Mutational analysis of a minibinder against head decoration protein

The target was head decoration protein from Acetobacteraceae.

Target sequence: MSGANGSSYGFYPSAQQTTFVPDQLIAGNLKLVTADVTIGESQTLVRGSVVGKVTASGAYILSVATATDGSQTPAAVMVDAVTTTASATGKGSIYKMGEFNSNYLSFDASWTADTLAAAMAPPVFVKTALSNDIV

Starting binder sequence: SSYHRRRMLEMLRRWLRRAEKDKRKMRRMLREPKRMLRRLKKGPKSPKRKKKIKKIKIMILIIKNIIKIIIRNIIRIRRMMREALQ

Folding the sequences together gives this model.
């Protein structure tokens, strides 16, 4: 964000490490599109967590490949961390469009980088470091 | 805008090719687990063999579900491409 030091008389370029170091999660030039959504109960999500939409409620939860409620289809990447209790849903922001580096995604152990990339719902896409482009 | 539409189509075509490739890869990956499952079902029963059969069945289920998801994704990409051409 703006390092508003001296905002009373001028603006400085940010010198913070976070503004200088490129975000490793984003893997391509595709425009990022975000949305605010409901996060399901009992979730502990971090930036880069891979989530899917529960069809019946519309809420997003961590995607698990063996799920049957709709969330088995990975469909979005969390913008920021969100934690919810067993008794309440929460609010969170997702990337609903973009290309993402699998090395910086957080996903359930039921996925590998390759199977996640294959299953991710367009227009969310996952690039892997060892895609067929290497072989 | 026309520029953004063209970039979207180029991106969708690239990802469509990737999705078709992934579908073939997952179908190929299904061959060996299915063969192994058939072999294990013919052998003598044991707790160790039953545990291995369960693990292979779960693997097959996951791969089959991923194939279904990829097919749905291909249909979605093609729809998005048609809409972008309108």
């Amino acid at each position: 964000m703006s390092g508003a030091n001296g905002s009373s008389y001028g603006f400085y370029p940010s010198a913070q490490q976070t503004t200088f170091v490129p975000d490793q999660l984003i893997a391509g030039n595709l425009k990022l599109v975000t949305a605010d959504v409901t996060i399901g109960e009992s979730q502990t999500l971090v930036r880069g967590s891979v989530v899917g939409k529960v069809t019946a409620s519309g809420a997003y939860i961590l995607s698990v490949a063996t799920a049957t409620d709709g969330s088995q289809t990975p469909a979005a990447v969390m913008v920021d961390a969100v934690t919810t209790t067993a008794s309440a849903t929460g609010k969170g922001s997702i990337y609903k469009m973009g290309e993402f580096n699998s090395n910086y995604l957080s996903f359930d152990a039921s996925w590998t980088a390759d199977t996640l990339a294959a299953a991710m719902a367009p227009p969310v896409f996952v690039k892997t470091a060892l895609s067929n482009d290497i072989v | 805008s026309s520029y953004h539409r063209r970039r979207m189509l180029e991106m969708l075509r690239r990802w469509l090719r990737r999705a078709e490739k992934d579908k073939r890869k997952m179908r190929r990956m299904l061959r060996e687990p299915k063969r192994m499952l058939r072999r294990l079902k013919k052998g003598p029963k044991s707790p160790k063999r039953k545990k291995k059969i369960k693990k292979i069945k779960i693997m097959i289920l996951i791969i089959k579900n991923i194939i279904k998801i990829i097919i749905r994704n291909i249909i979605r990409i093609r729809r998005m491409m048609r809409e972008a051409l309108q």

All structures and binding outcomes described here were predicted by computation, and none was measured.

1. D22G+K25R was applied to the starting binder, the initial baseline, in which Asp22 lay against target Ala118 and Lys25 formed a salt bridge with target Asp114. Predicted affinity decreased. Arg25 kept the bridge, but Gly22 only grazed Ala118, and binder Trp15 lost its hydrogen bond to target Glu99. Flexible glycine may have loosened the binder's first helix.

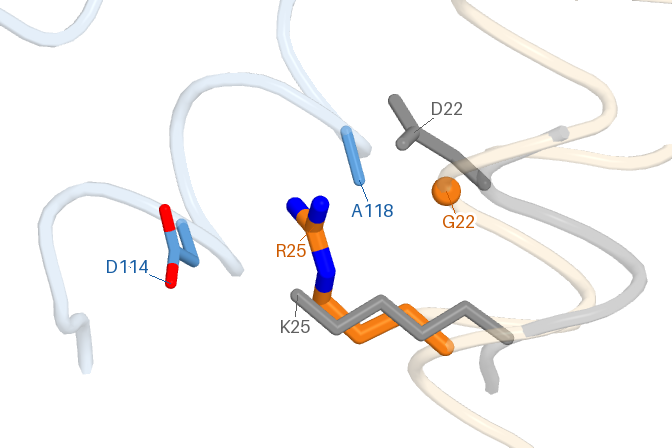
D22G+K25R near target Asp114 and Ala118, with old side chains in gray, new ones in orange and target residues in blue. Throughout, dashed lines are the polar contacts of just the one model drawn; the description keeps to bonds found in a majority of the models.

2. M8R+M80I replaced Met8, which had no stable target contact, and Met80, which reached from the second helix to target Pro123. The variant came out behind in the prediction. Neither new residue engaged the target, and the binder shifted, possibly because isoleucine lacked methionine's reach.

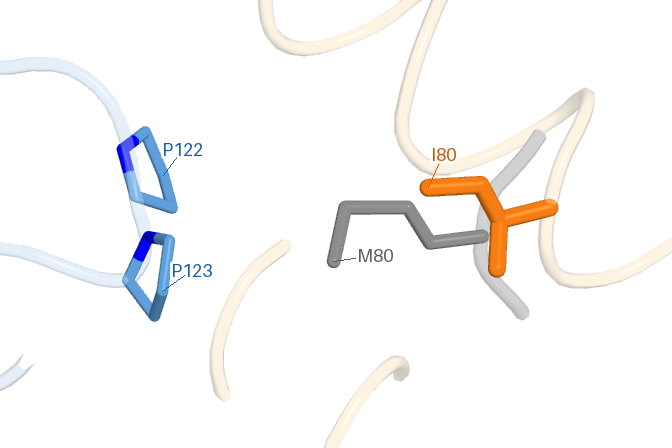
M80I beside target Pro122 and Pro123.

3. M26N+I77M altered residues resting on target Thr115 and Pro122, respectively. Predicted affinity was essentially unchanged, and the baseline was kept. Met77 still met Pro122, whereas Asn26 only brushed Thr115. In a shifted pose, binder Leu12 and Trp15 gained contact with Pro122, perhaps offsetting losses that included Trp15's hydrogen bond.

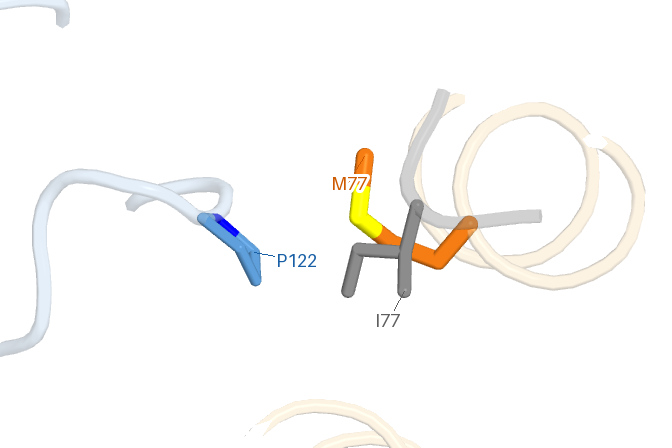
I77M beside target Pro122.

4. M11R+N73Q changed Met11, which contacted target Leu30 and Phe125, and Asn73, which hydrogen-bonded to the target backbone at Ala119 and Met120. The pair was predicted to be strongly deleterious. Arg11 made no lasting contact, and Gln73 lost the Ala119 bond. A charge near nonpolar residues, an overlong amide side chain, or both could have been responsible.

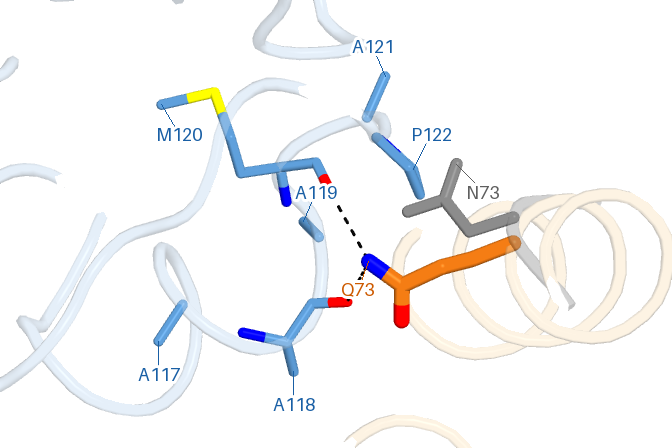
N73Q along the target segment from Ala117 to Pro122.

5. K21R+M80K replaced Lys21, which had no steady partner, and Met80, the contact for target Pro123. Predicted affinity fell. Neither new side chain held the target, suggesting that the proline ring was better served by nonpolar methionine than by charged lysine.

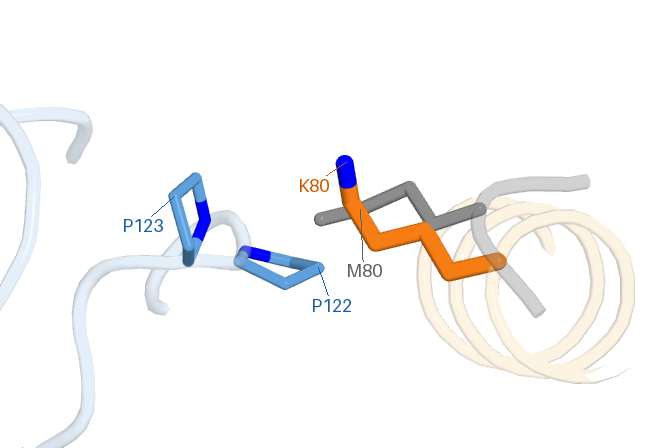
M80K beside target Pro122 and Pro123.

6. R72K exchanged an arginine that lightly touched target Thr73. The mutation was predicted to be neutral and was not retained. Lys72 made no persistent contact, so the original one had probably contributed little.

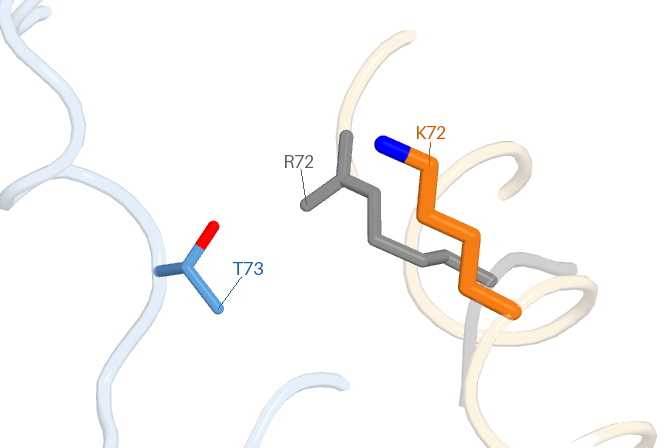
R72K near target Thr73.

7. K25N+M80V substituted the lysine paired with target Asp114 and the methionine against target Pro123. The prediction placed this variant behind the baseline. Both interactions disappeared, as did hydrogen bonds from binder Trp15 to target Glu99 and from binder Asn73 to target Met120. The shorter side chains presumably could not reach their partners.

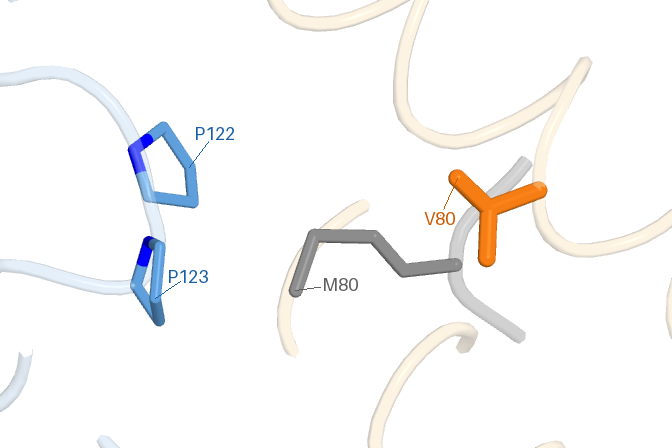
M80V beside target Pro122 and Pro123.

8. M8F+W15M changed the unengaged Met8 along with Trp15, which lay against target Glu99, Phe125, Val126 and Lys127 and hydrogen-bonded to Glu99. A decrease in predicted affinity followed. Phe8 reached target Leu30, but Met15 retained only Phe125. The new contact apparently could not make up for the broad indole ring.

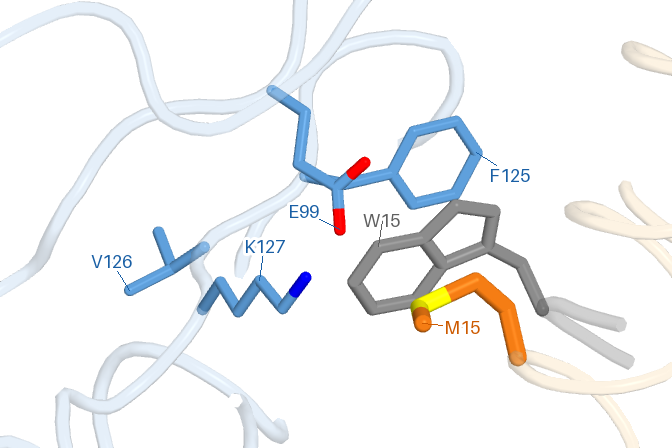
W15M with target Glu99, Phe125, Val126 and Lys127.

9. D22Y put an aromatic ring in place of the aspartate touching target Ala118. It was predicted to be deleterious. Tyr22 contacted both target Ala117 and Ala118, but binder Trp15 lost its bond to target Glu99 and its contact with target Lys127. The added bulk may have disturbed the fit of the first helix.

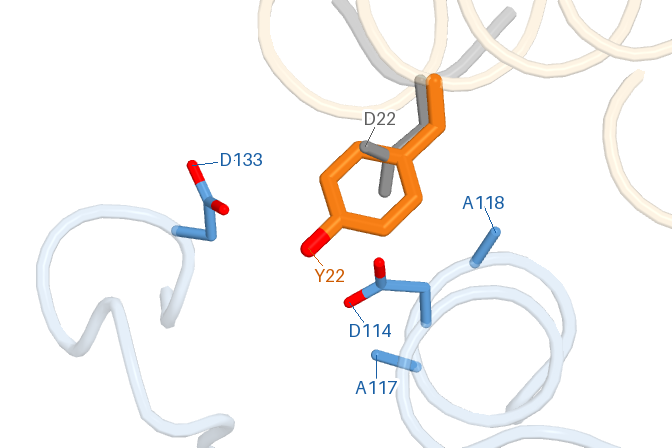
D22Y with target Asp114, Ala117, Ala118 and Asp133.

10. I69P replaced a second-helix isoleucine seated against target Thr73 and Ala119. Predicted affinity decreased sharply, and no reliable bound arrangement emerged. Proline lacks the backbone NH needed for helical hydrogen bonding and probably distorted the helix.

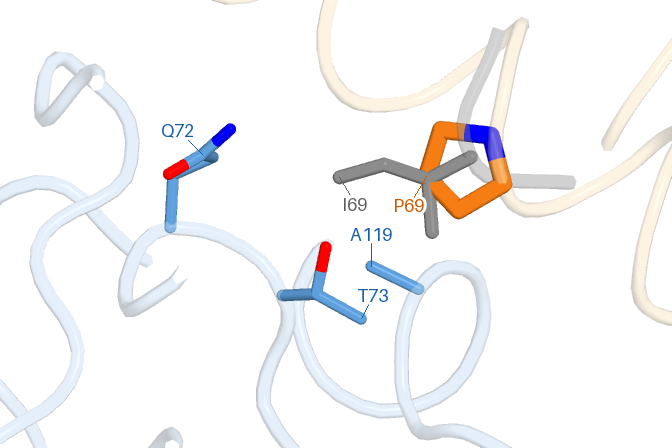
I69P near target Gln72, Thr73 and Ala119.

11. W15E+I69V altered the tryptophan spanning target Glu99 and Phe125 through Lys127, and the isoleucine on target Thr73 and Ala119. The variant came out far behind in the prediction. Val69 preserved its contacts, whereas Glu15 kept only Phe125. Losing the ring and placing a negative charge near Glu99 was the likelier cause.

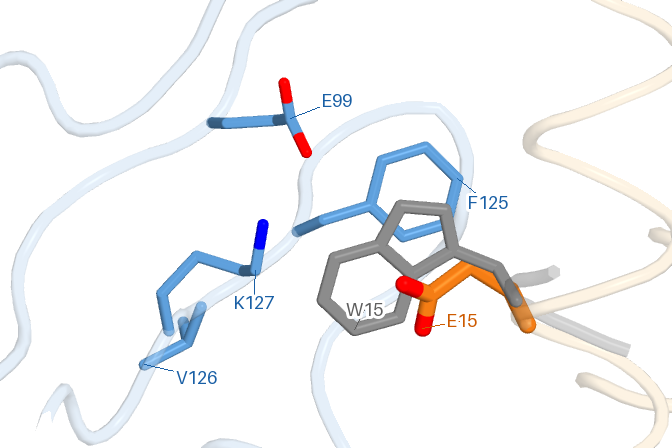
W15E with target Glu99, Phe125, Val126 and Lys127.

12. M8I exchanged a methionine with no regular target contact. It came out level in the prediction, leaving the baseline in place. Ile8 was likewise unengaged, and new hydrogen bonds from binder Arg18 and Arg76 to the target backbone brought no evident benefit.

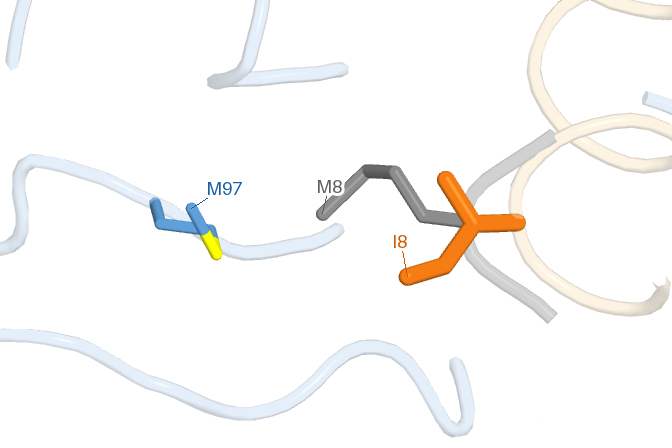
M8I near target Met97.

13. R18Y+K21H replaced Arg18, which skimmed target Ala117, Val126, Thr128 and Ser131, and the unengaged Lys21. Predicted affinity declined. Tyr18 settled against Ser131, while His21 found no partner. The contacts did not explain the decline.

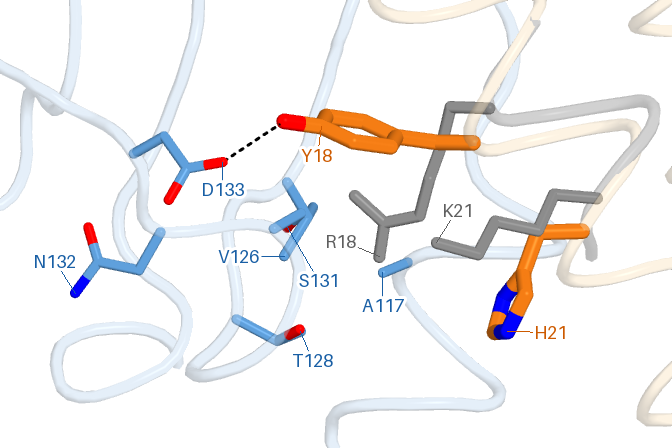
R18Y+K21H with target residues including Ala117, Val126, Thr128 and Ser131.

14. A19Y+I77L changed Ala19, which had no stable target contact, and Ile77, which rested on target Pro122. Predicted affinity increased, and the variant became the baseline. Tyr19 lay against target Ala118, Pro122 and Phe125 and hydrogen-bonded to the backbone of target Met120, while Leu77 kept Pro122 and added Phe125. Fuller coverage of this nonpolar patch probably helped, although neither mutation was tested alone.

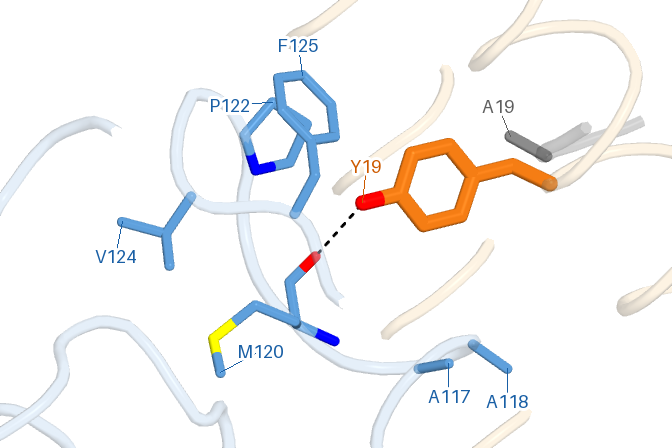
A19Y with target residues including Ala118, Met120, Pro122 and Phe125.

15. W15L replaced the tryptophan, which now touched target Val135 as well as Glu99 and Phe125 through Lys127. The mutation was predicted to be highly deleterious. Leu15 held only Phe125, the pose shifted, and binder Tyr19 parted from that same target residue. This single change suggested that the large indole ring anchored the first helix.

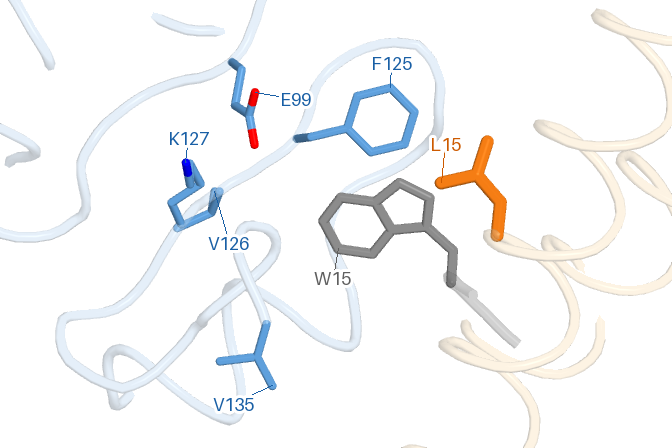
W15L with target Glu99, Phe125, Val126, Lys127 and Val135.

16. I70W+N73I altered the isoleucine against target Ala118 and the asparagine bonded to the backbone of target Ala119 and Met120. The variant fell far behind in the prediction and could not be placed on the target with confidence. Tryptophan may have crowded the interface, and an isoleucine side chain could not supply asparagine's hydrogen bonds.

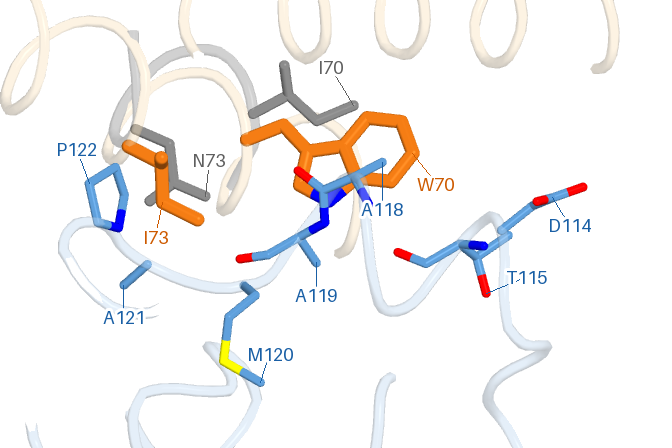
I70W+N73I overlaid on the baseline pose, with target residues including Ala118, Ala119 and Met120.

17. R18P+L61E changed Arg18, by now hydrogen-bonded to target Ser131, and Leu61, which had no steady partner. Predicted affinity decreased. Neither replacement engaged the target. The lost bond or proline's strain on the first helix may have been responsible, though an effect of Glu61 was not excluded.

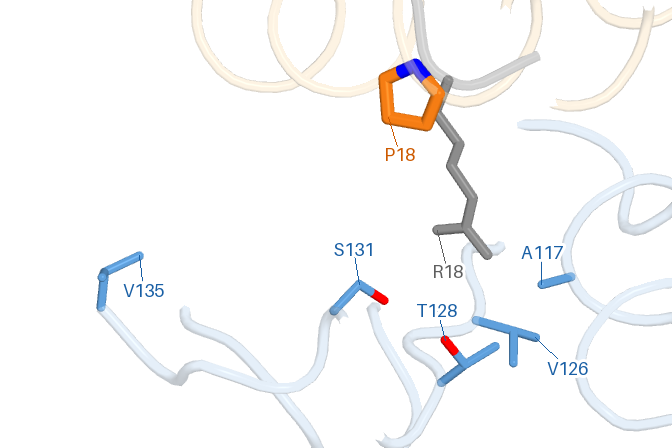
R18P with target residues including Val126, Thr128 and Ser131.

18. I66V shortened a side chain lying against target Trp111 and Thr115. It came out ahead in the prediction and was carried into the baseline. Val66 only grazed those residues and target Ala118, while binder Ile62 gained contact with target Ala65. The smaller residue may have let the second helix seat more favorably.

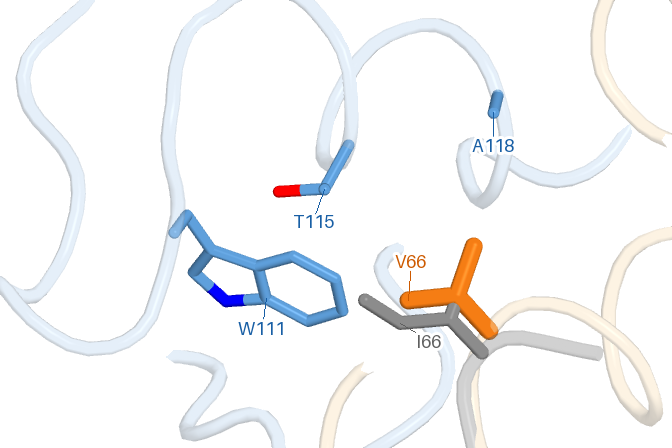
I66V with target Trp111, Thr115 and Ala118.

19. M11V+I70T replaced the residues contacting target Leu30 and Ala118, respectively. The pair was predicted to be beneficial and was retained. Thr70 hydrogen-bonded to the Ala118 backbone, and Val11 only brushed target Leu30 and Glu99. Binder Met8 now met Leu30, and binder Val66 settled onto target Thr115. The new bond, the repacking or both could account for the gain.

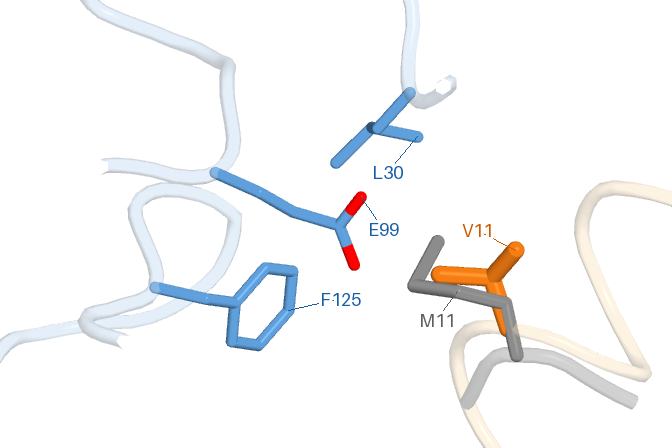
M11V with target Leu30, Glu99 and Phe125.

The best design carried M11V+A19Y+I66V+I70T+I77L. It came out far ahead of the starting binder in the prediction, with a confidently modelled interface.

Final binder sequence: SSYHRRRMLEVLRRWLRRYEKDKRKMRRMLREPKRMLRRLKKGPKSPKRKKKIKKIKIMILIIKNVIKITIRNIIRLRRMMREALQ

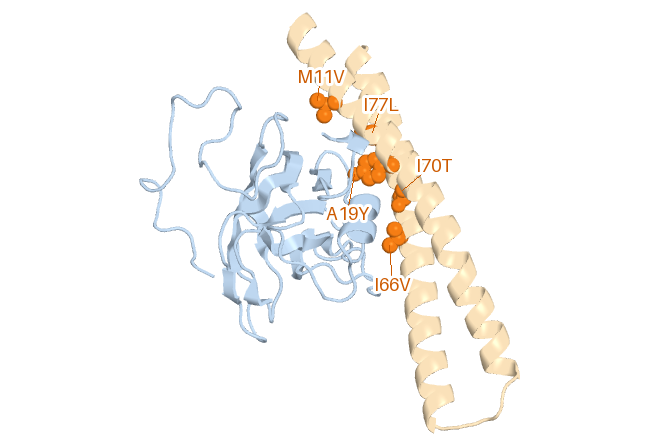
The final complex, with the target in pale blue, the binder in pale orange and side chains that differ from the start as orange spheres.

Against this target, the predictions favored a binder that covered the nonpolar surface around target Pro122 and Phe125 and hydrogen-bonded to the target backbone from Ala118 to Met120. On the binder's first helix, Trp15 was the clearest requirement, since every variant that replaced it came out behind. Binder Tyr19 and Leu77, introduced together, extended the nonpolar coverage, and the long side chain of binder Met80 appeared suited to reaching target Pro123. The target backbone was met by the short polar side chains of binder Thr70 and Asn73, along with Tyr19. Toward the edge of the site, valine was preferred to isoleucine at binder position 66, either preserved the contacts at 69, and lysine or arginine at 25 maintained the salt bridge with target Asp114.

The predictions disfavored variants with proline in either binder helix, glycine or tyrosine at 22, or a shorter or charged residue at 80. They also strongly disfavored replacing binder Asn73 alongside arginine at 11 or tryptophan at 70. Most of these changes were made in pairs, so their individual costs remained uncertain.